# Mutating a minibinder against a Bacteroides gp53-like protein

A phenylalanine on a strand, with a leucine and a valine nearby, forms a hydrophobic patch on the target, a gp53-like domain-containing protein from Bacteroides. Around it lie serines, threonines, tyrosines and a lysine. A 72-residue minibinder meets this surface with two helices and an N-terminal loop.

Target sequence: MKDFSRKVVMFLIVVFAQSSLRTNAALKDFSNVSTKSLSQNGYYKLPDGLMIQWGLSEVAGSSRTIYLPVSFYDTYYSLVTNVTKSQGATMSVVSSSILFTTKSNFVVNGTYQYENGDYGYLQSTEKIYWLAIGRWK

Starting binder: QQPQYNDAEEEEMVKFFERLEREYDRKKAAIERRFKGKDGAAKRREIRALNANFKRAQHEYLQKMRRRKAQQ

Folding the sequences together gives this model.
Amino acid sequence: MKDFSRKVVMFLIVVFAQSSLRTNAALKDFSNVSTKSLSQNGYYKLPDGLMIQWGLSEVAGSSRTIYLPVSFYDTYYSLVTNVTKSQGATMSVVSSSILFTTKSNFVVNGTYQYENGDYGYLQSTEKIYWLAIGRWK
Amino acid sequence: QQPQYNDAEEEEMVKFFERLEREYDRKKAAIERRFKGKDGAAKRREIRALNANFKRAQHEYLQKMRRRKAQQ
């Protein structure tokens, strides 16, 4: 019983400390800059300098320069993309590759290939979901 | 892997990629008009060649910019 009671007390202490820290961090963030935009192409800044950005490319085309909602501090952000596939063809594979990044945008190539190898590699024109994580400061 | 380009270099490079993308879109639209939207092996070969040329132009430009950066 004493060990259980101590564990509950420790849990409550951690919850209170976390709640207080989160309240203070939020106020500090709002005093500096806009901290978030929670739309289809959006971002969220964390107080320690970490930022998450995300989106869906609405630009039609075989290659895309995609603009980030806000700039990262440098180009050392991690970026993943996933090319959507609007047709129901089961005989195709779609992939993407990141060609070039800046603090405020990136260039991605989408690639489309029939599974049977017909016609080799084709440029995809499908929309691209993307997710980026890096620093804002 | 990628060099740290300054703001002016980044702007220059983005403009190049955007120009290259517009050129690709024009050429692809011309192919689509010539084949009248029909899908087929001849159209796919022309699109494959267009894609290869576009990717080569991107690669060659990036290599040029890396060499230019290394000399600074």

All structures and outcomes here come from computation, not experiment. Each variant is made from the baseline, the best design so far, and compared with it. Mutations are always in the binder.

## Gln2Ile and Asp25Asn

Binder Gln2 rests on target Phe100 and hydrogen-bonds to Thr101, while binder Asp25 only grazes target Gly61 and Ser62. What happens with isoleucine at 2 and asparagine at 25?

The modelled interface deteriorates, and no reliable pose emerges. Isoleucine cannot make glutamine's side-chain hydrogen bonds, which may loosen the loop, though the lost charge at 25 could also matter.

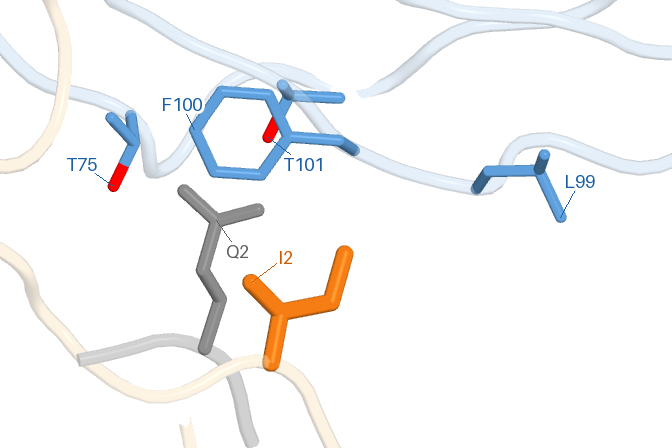
Gln2Ile near target Phe100 and Thr101, with the old side chain gray, the new one orange and target residues blue. In every panel, a dashed line is a polar contact in that particular model; some don't hold up in repeat predictions, and the text doesn't count them.

## Phe17Ala and Lys38Arg

Phe17, on the first helix, lies against target Phe100 and Val107. Lys38, in a binder loop, has no lasting contact. How do alanine and arginine fare in their places?

This variant is expected to be a much weaker binder and cannot be placed with confidence. Removing the ring while its neighbours stay unchanged may leave a gap, but Lys38Arg cannot be ruled out.

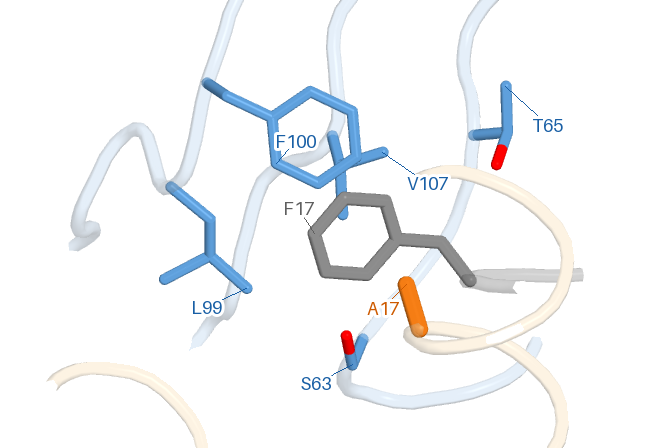
Phe17Ala beside target Leu99, Phe100 and Val107.

## Val14Arg and Glu21Asp

On the first helix, Val14 brushes target Thr65, Tyr67, Thr102 and Asn105, and Glu21 leans on target Ser63. What follows from a long cation at 14 and a shorter acid at 21?

The pair is predicted to be harmful. The pose is uncertain, so the cause is a guess: arginine may crowd the space that valine occupied.

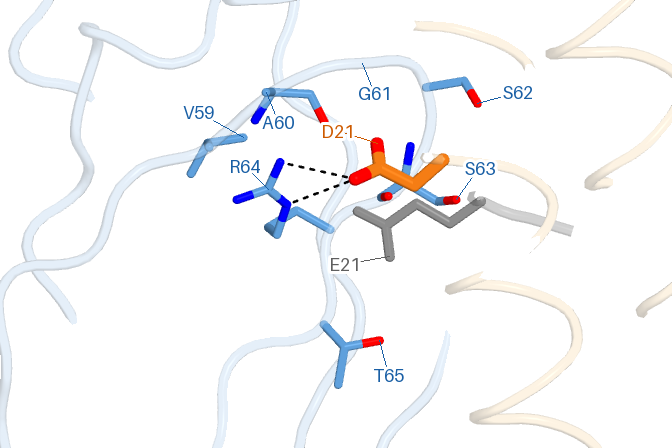
Glu21Asp near target Ser62, Ser63, Arg64 and Thr65.

## Glu18Tyr and Glu21Tyr

Binder Glu18 touches target Thr65 and hydrogen-bonds to Tyr67. A turn along the helix, Glu21 meets target Ser63. What if both become tyrosine?

The modelled interface deteriorates sharply, leaving no dependable pose. Two bulky, neutral rings may fit this polar surface less well than flexible acids do.

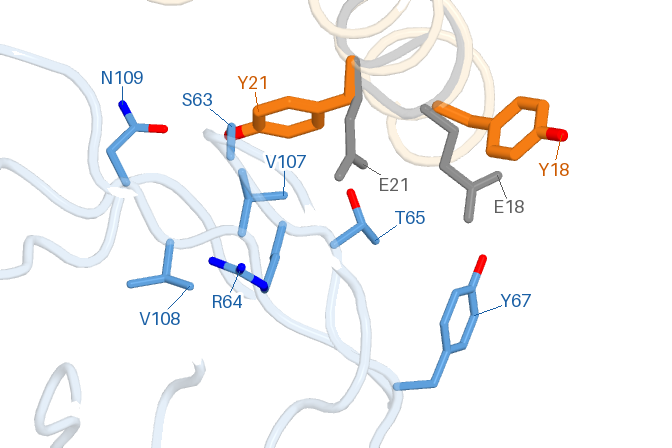
Glu18Tyr and Glu21Tyr laid onto the baseline pose, near target Ser63, Thr65 and Tyr67.

## Glu11Arg and Tyr24His

Also on the first helix, Glu11 makes no steady contact and Tyr24 sits against target Ser62. What comes of reversing the charge at 11 and shrinking the ring at 24?

The modelled interface improves, and this variant becomes the baseline. Neither new residue holds the target steadily, but target Arg64 gains packing from binder Glu21 and a salt bridge with binder Asp25. The smaller ring perhaps lets these acids approach, although the two mutations are not tested separately.

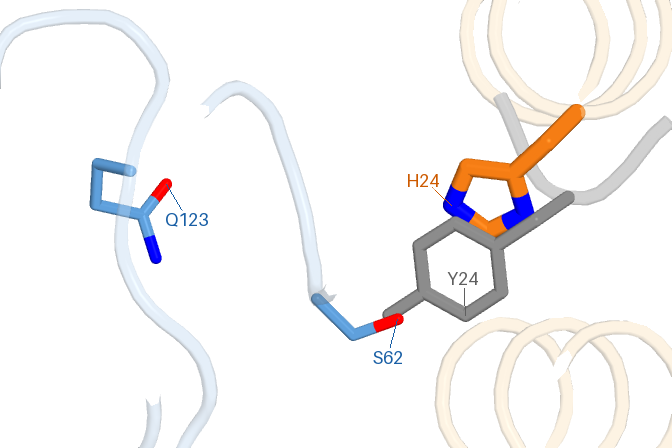
Tyr24His with target Ser62 and Gln123.

## Asn51Trp and Leu62Phe

On the second helix, Asn51 now touches target Tyr121, and Leu62 covers target Leu99 and Phe100. How does the design respond to aromatic rings at both positions?

It is expected to be a weaker binder. Trp51 reaches target Asn109, Leu122 and Gln123, while Phe62 keeps Phe100 but loses Leu99. Despite some gains elsewhere, binder Gln58 also loses its hydrogen bond to target Ser63, suggesting that the added bulk unseats this helix.

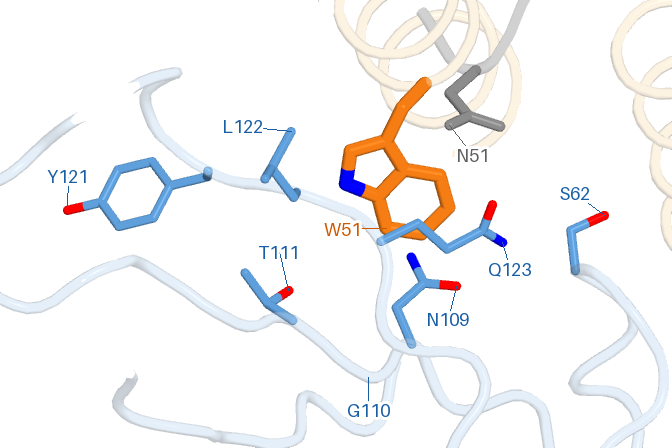
Asn51Trp among target Asn109, Tyr121, Leu122 and Gln123.

## Leu20Ala and Arg45Ala

Neither Leu20 on the first helix nor Arg45 on the second stays in contact with the target. Does trimming both to alanine matter?

The change is predicted to be helpful, and both mutations join the baseline. The alanines also lack steady target contacts, so contacts do not explain the gain. Alanine's preference for helices is one possibility.

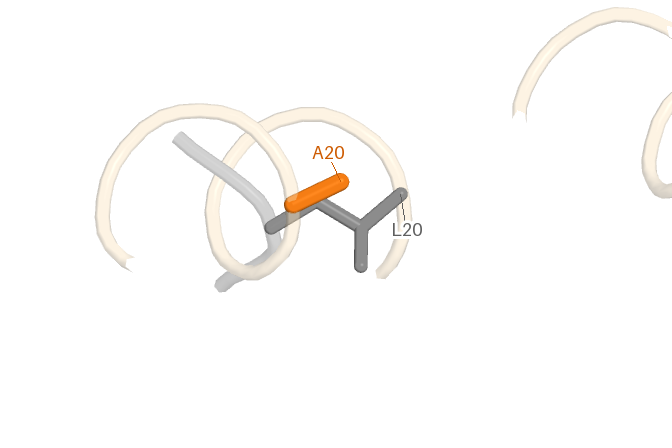
Leu20Ala, with no target residue close enough to be drawn.

## Phe17Ala and Glu21Ser

Binder Phe17 now touches target Leu99, Phe100 and Val107. Binder Glu21 forms a salt bridge with target Arg64 and hydrogen-bonds to Thr65. What happens when both side chains shrink?

The variant is expected to be a stronger binder and becomes the baseline. The pose shifts: Ala17 still meets Phe100 and Val107, while Ser21 hydrogen-bonds to the backbone of target Ser62 and Ser63. The binder's N-terminal loop gives up Phe100 and gains hydrogen bonds to target Thr75 and Lys103, and binder Glu18 loses its bond to target Tyr67.

Phe17Ala fared poorly alongside Lys38Arg, so context seems to matter. Small residues at both 17 and 21 may let the helix settle differently.

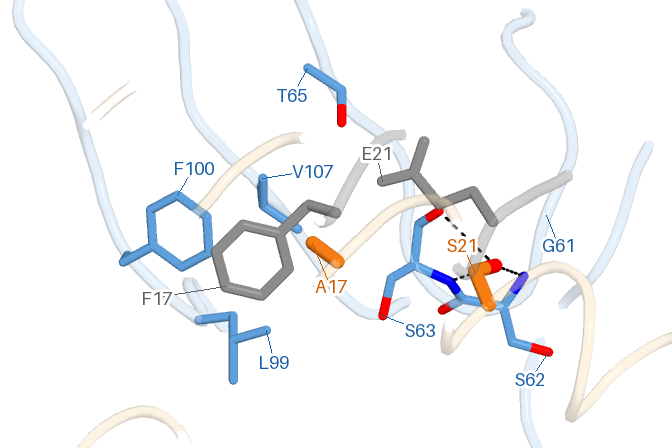
Phe17Ala and Glu21Ser with target Ser62, Ser63, Phe100 and Val107.

## Asn6Tyr and Leu62Phe

Asn6, in the N-terminal loop, skims target Lys103, and Leu62 still lies on target Leu99 and Phe100. What does making both aromatic do?

The modelled interface deteriorates greatly, with no trustworthy pose. Leu62Phe has now appeared in two setbacks, hinting that a rigid ring fits this patch poorly, though Asn6Tyr may contribute.

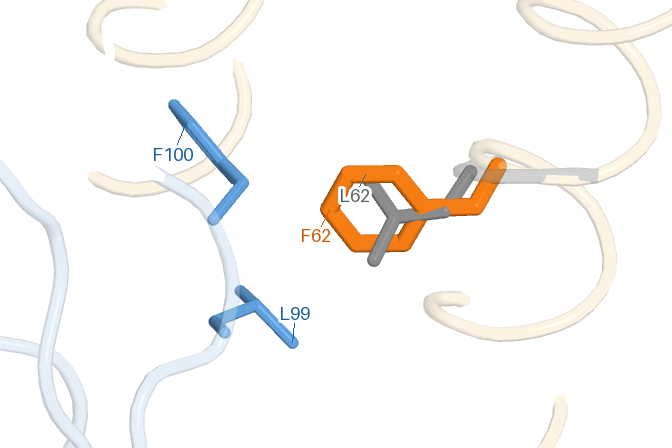
Leu62Phe laid onto the baseline pose, beside target Leu99 and Phe100.

## His24Tyr and Phe54Tyr

Binder His24 and Phe54 both touch target Tyr121, and Phe54 also meets target Ser62. How do tyrosines fare at these two positions?

A weaker binder is expected. Tyr24 only grazes target Gln123, Tyr54 hardly reaches target Asn109, and binder Asp25 stops packing against Gln123. The space beside Tyr121 may be too tight for the larger side chains.

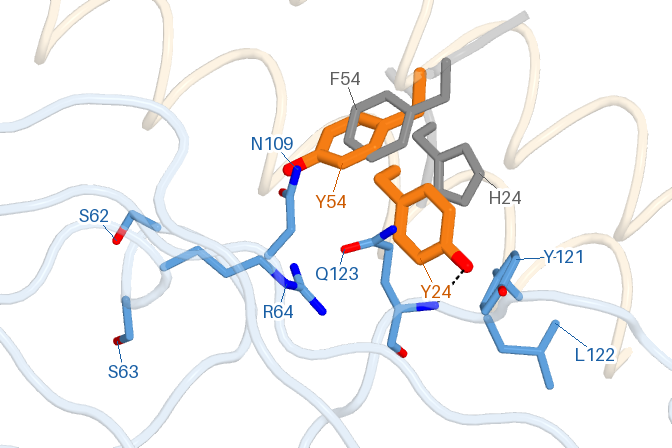
His24Tyr and Phe54Tyr near target Ser62, Asn109, Tyr121 and Gln123.

## Glu18Thr and Leu62Arg

Binder Glu18 hydrogen-bonds to target Thr65, while Leu62 rests on the target's Leu99 and Phe100. What is the effect of threonine at 18 with arginine at 62?

Together they are predicted to be very harmful, and the binder's position becomes uncertain. Arginine brings charge to a hydrophobic patch, and threonine may be too short to reach Thr65; either could be responsible.

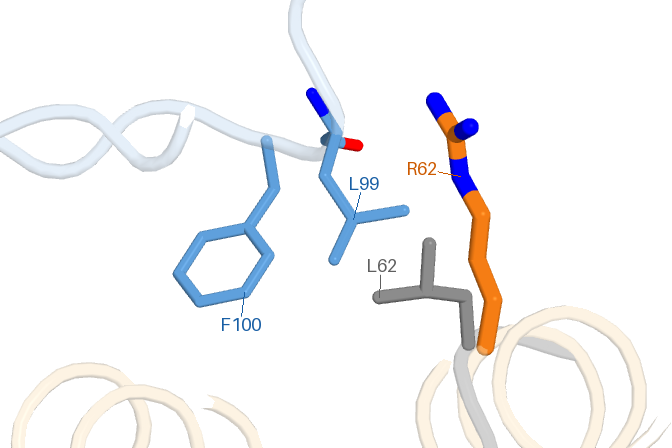
Leu62Arg laid onto the baseline pose, next to target Leu99 and Phe100.

## Glu10Leu and Glu18Lys

Binder Glu10 touches target Thr102 and holds Lys103 through a salt bridge and a bond to its backbone. Binder Glu18 bonds to target Thr65. What if these acids become leucine and lysine?

A far weaker binder is expected, and no convincing pose is found. Leucine cannot pair with Lys103, and lysine cannot accept a hydrogen bond as glutamate does, so both polar anchors may be lost.

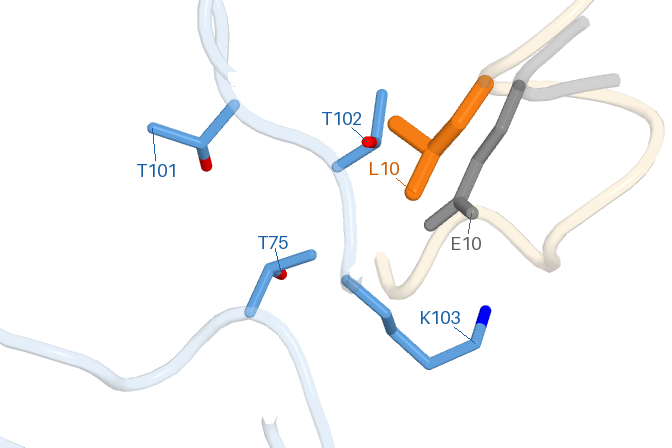
Glu10Leu laid onto the baseline pose, near target Thr102 and Lys103.

## Ala17Phe and His24Tyr

Binder Ala17 meets target Phe100 and Val107, and His24 lies against target Tyr121. What happens when both return to their starting residues?

The modelled interface deteriorates markedly. Phe17 touches the same partners as alanine, while Tyr24 moves to target Ser62 and Gln123. The N-terminal loop regains Phe100 but loses its newer bonds to target Thr75 and Lys103. The rings seem to push the binder toward its earlier pose, which may not suit Ser21.

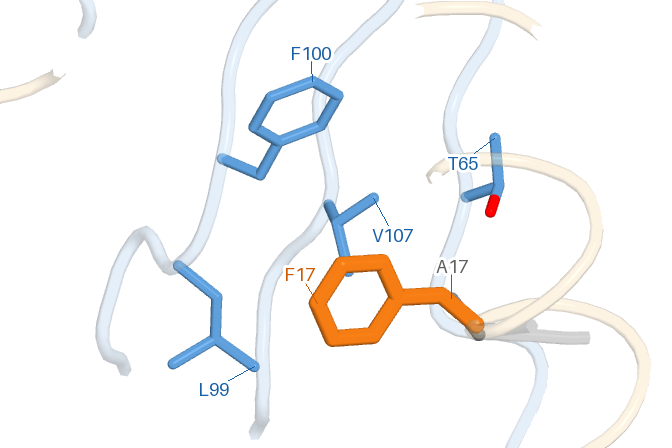
Ala17Phe beside target Leu99, Phe100 and Val107.

## Gln2Ser and Ala17Ile

Binder Gln2 hydrogen-bonds to the backbone of target Thr101, and Ala17 sits on target Phe100 and Val107. How does a shorter residue at 2 combine with a branched one at 17?

The combination is predicted to be very harmful. Ser2 scarcely reaches the target, Ile17 keeps only Val107, and binder Gln4 loses contacts with target Thr75 and Tyr76. Isoleucine may prop the helix away, serine may release the loop, or both.

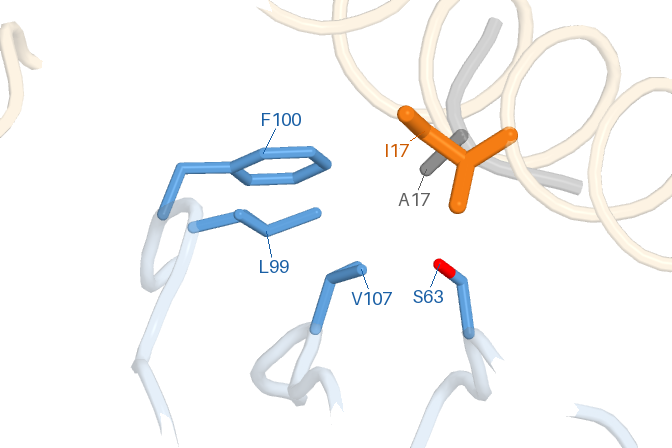
Ala17Ile with target Leu99, Phe100 and Val107.

## Ala17Tyr and Glu18Leu

Binder Ala17 faces target Phe100 and Val107, and its neighbour Glu18 bonds to target Thr65. What do tyrosine and leucine do here?

This variant is expected to bind much more weakly, and it has no reliable pose. Tyrosine probably crowds the shifted helix, and leucine's side chain offers Thr65 no hydrogen bond.

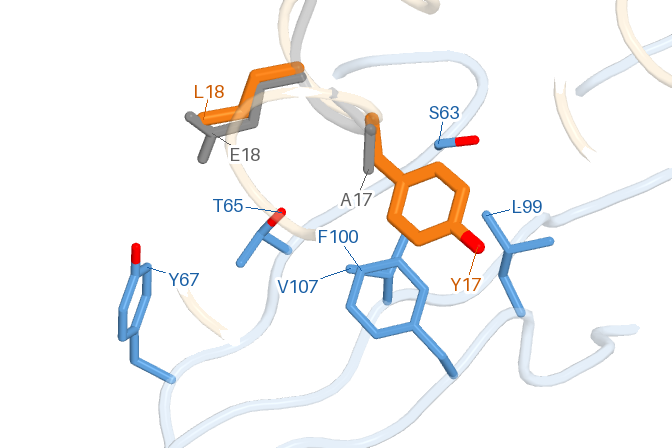
Ala17Tyr and Glu18Leu laid onto the baseline pose, near target Thr65, Phe100 and Val107.

## Glu10Asn and Leu62Arg

Binder Glu10 pairs with target Lys103, and Leu62 covers target Leu99 and Phe100. What results from removing a charge at 10 and adding one at 62?

The modelled interface deteriorates severely, and the binder cannot be confidently placed. A lost salt bridge and a charge against hydrophobic side chains are both plausible causes.

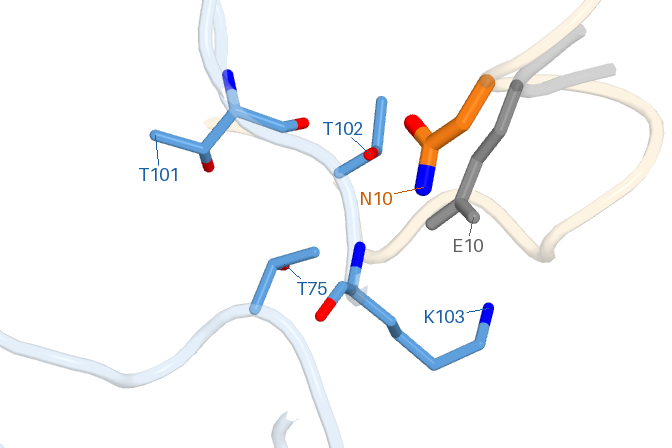
Glu10Asn laid onto the baseline pose, near target Thr102 and Lys103.

## The final design and what the target favors

The best design overall is the baseline reached with Phe17Ala and Glu21Ser, which also carries Glu11Arg, Tyr24His, Leu20Ala and Arg45Ala. Its interface is predicted with confidence, and it is expected to be a much stronger binder than the start.

Final binder: QQPQYNDAEEREMVKFAERASREHDRKKAAIERRFKGKDGAAKRAEIRALNANFKRAQHEYLQKMRRRKAQQ

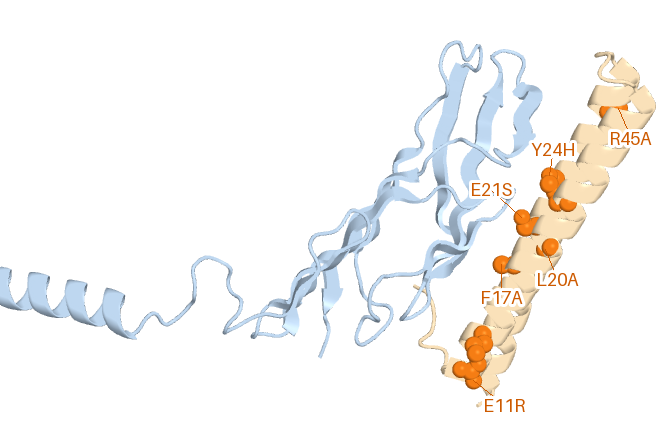
The final complex, with the target pale blue, the binder pale orange and side chains that differ from the start as orange spheres.

Because mutations came in pairs, preferences at single positions are inferences. The predictions favor covering the target's Leu99, Phe100 and Val107 patch with aliphatic side chains: binder Met13, Val14, Ala17 and Leu62. Alanine at 17 is favored in company with serine at 21, which reaches the backbone of target Ser62 and Ser63. Binder His24, Asn51 and Phe54 pack around target Tyr121.

Around this core, the predictions favor matched polar partners. Binder Asp7 and Glu10 pair with target Lys103, and binder Arg44 and Arg48 with target Asp118. Hydrogen bonds link binder to target from Gln2 to Thr101, Gln4 to Thr75, Glu18 to Thr65, Asp25 to Ser62 and Gln123, and Gln58 to Ser63 and Asn109.

They disfavor variants that replace the glutamates at 10 or 18, put phenylalanine or arginine at 62, restore tyrosine at 24, or enlarge residue 17 once serine occupies 21.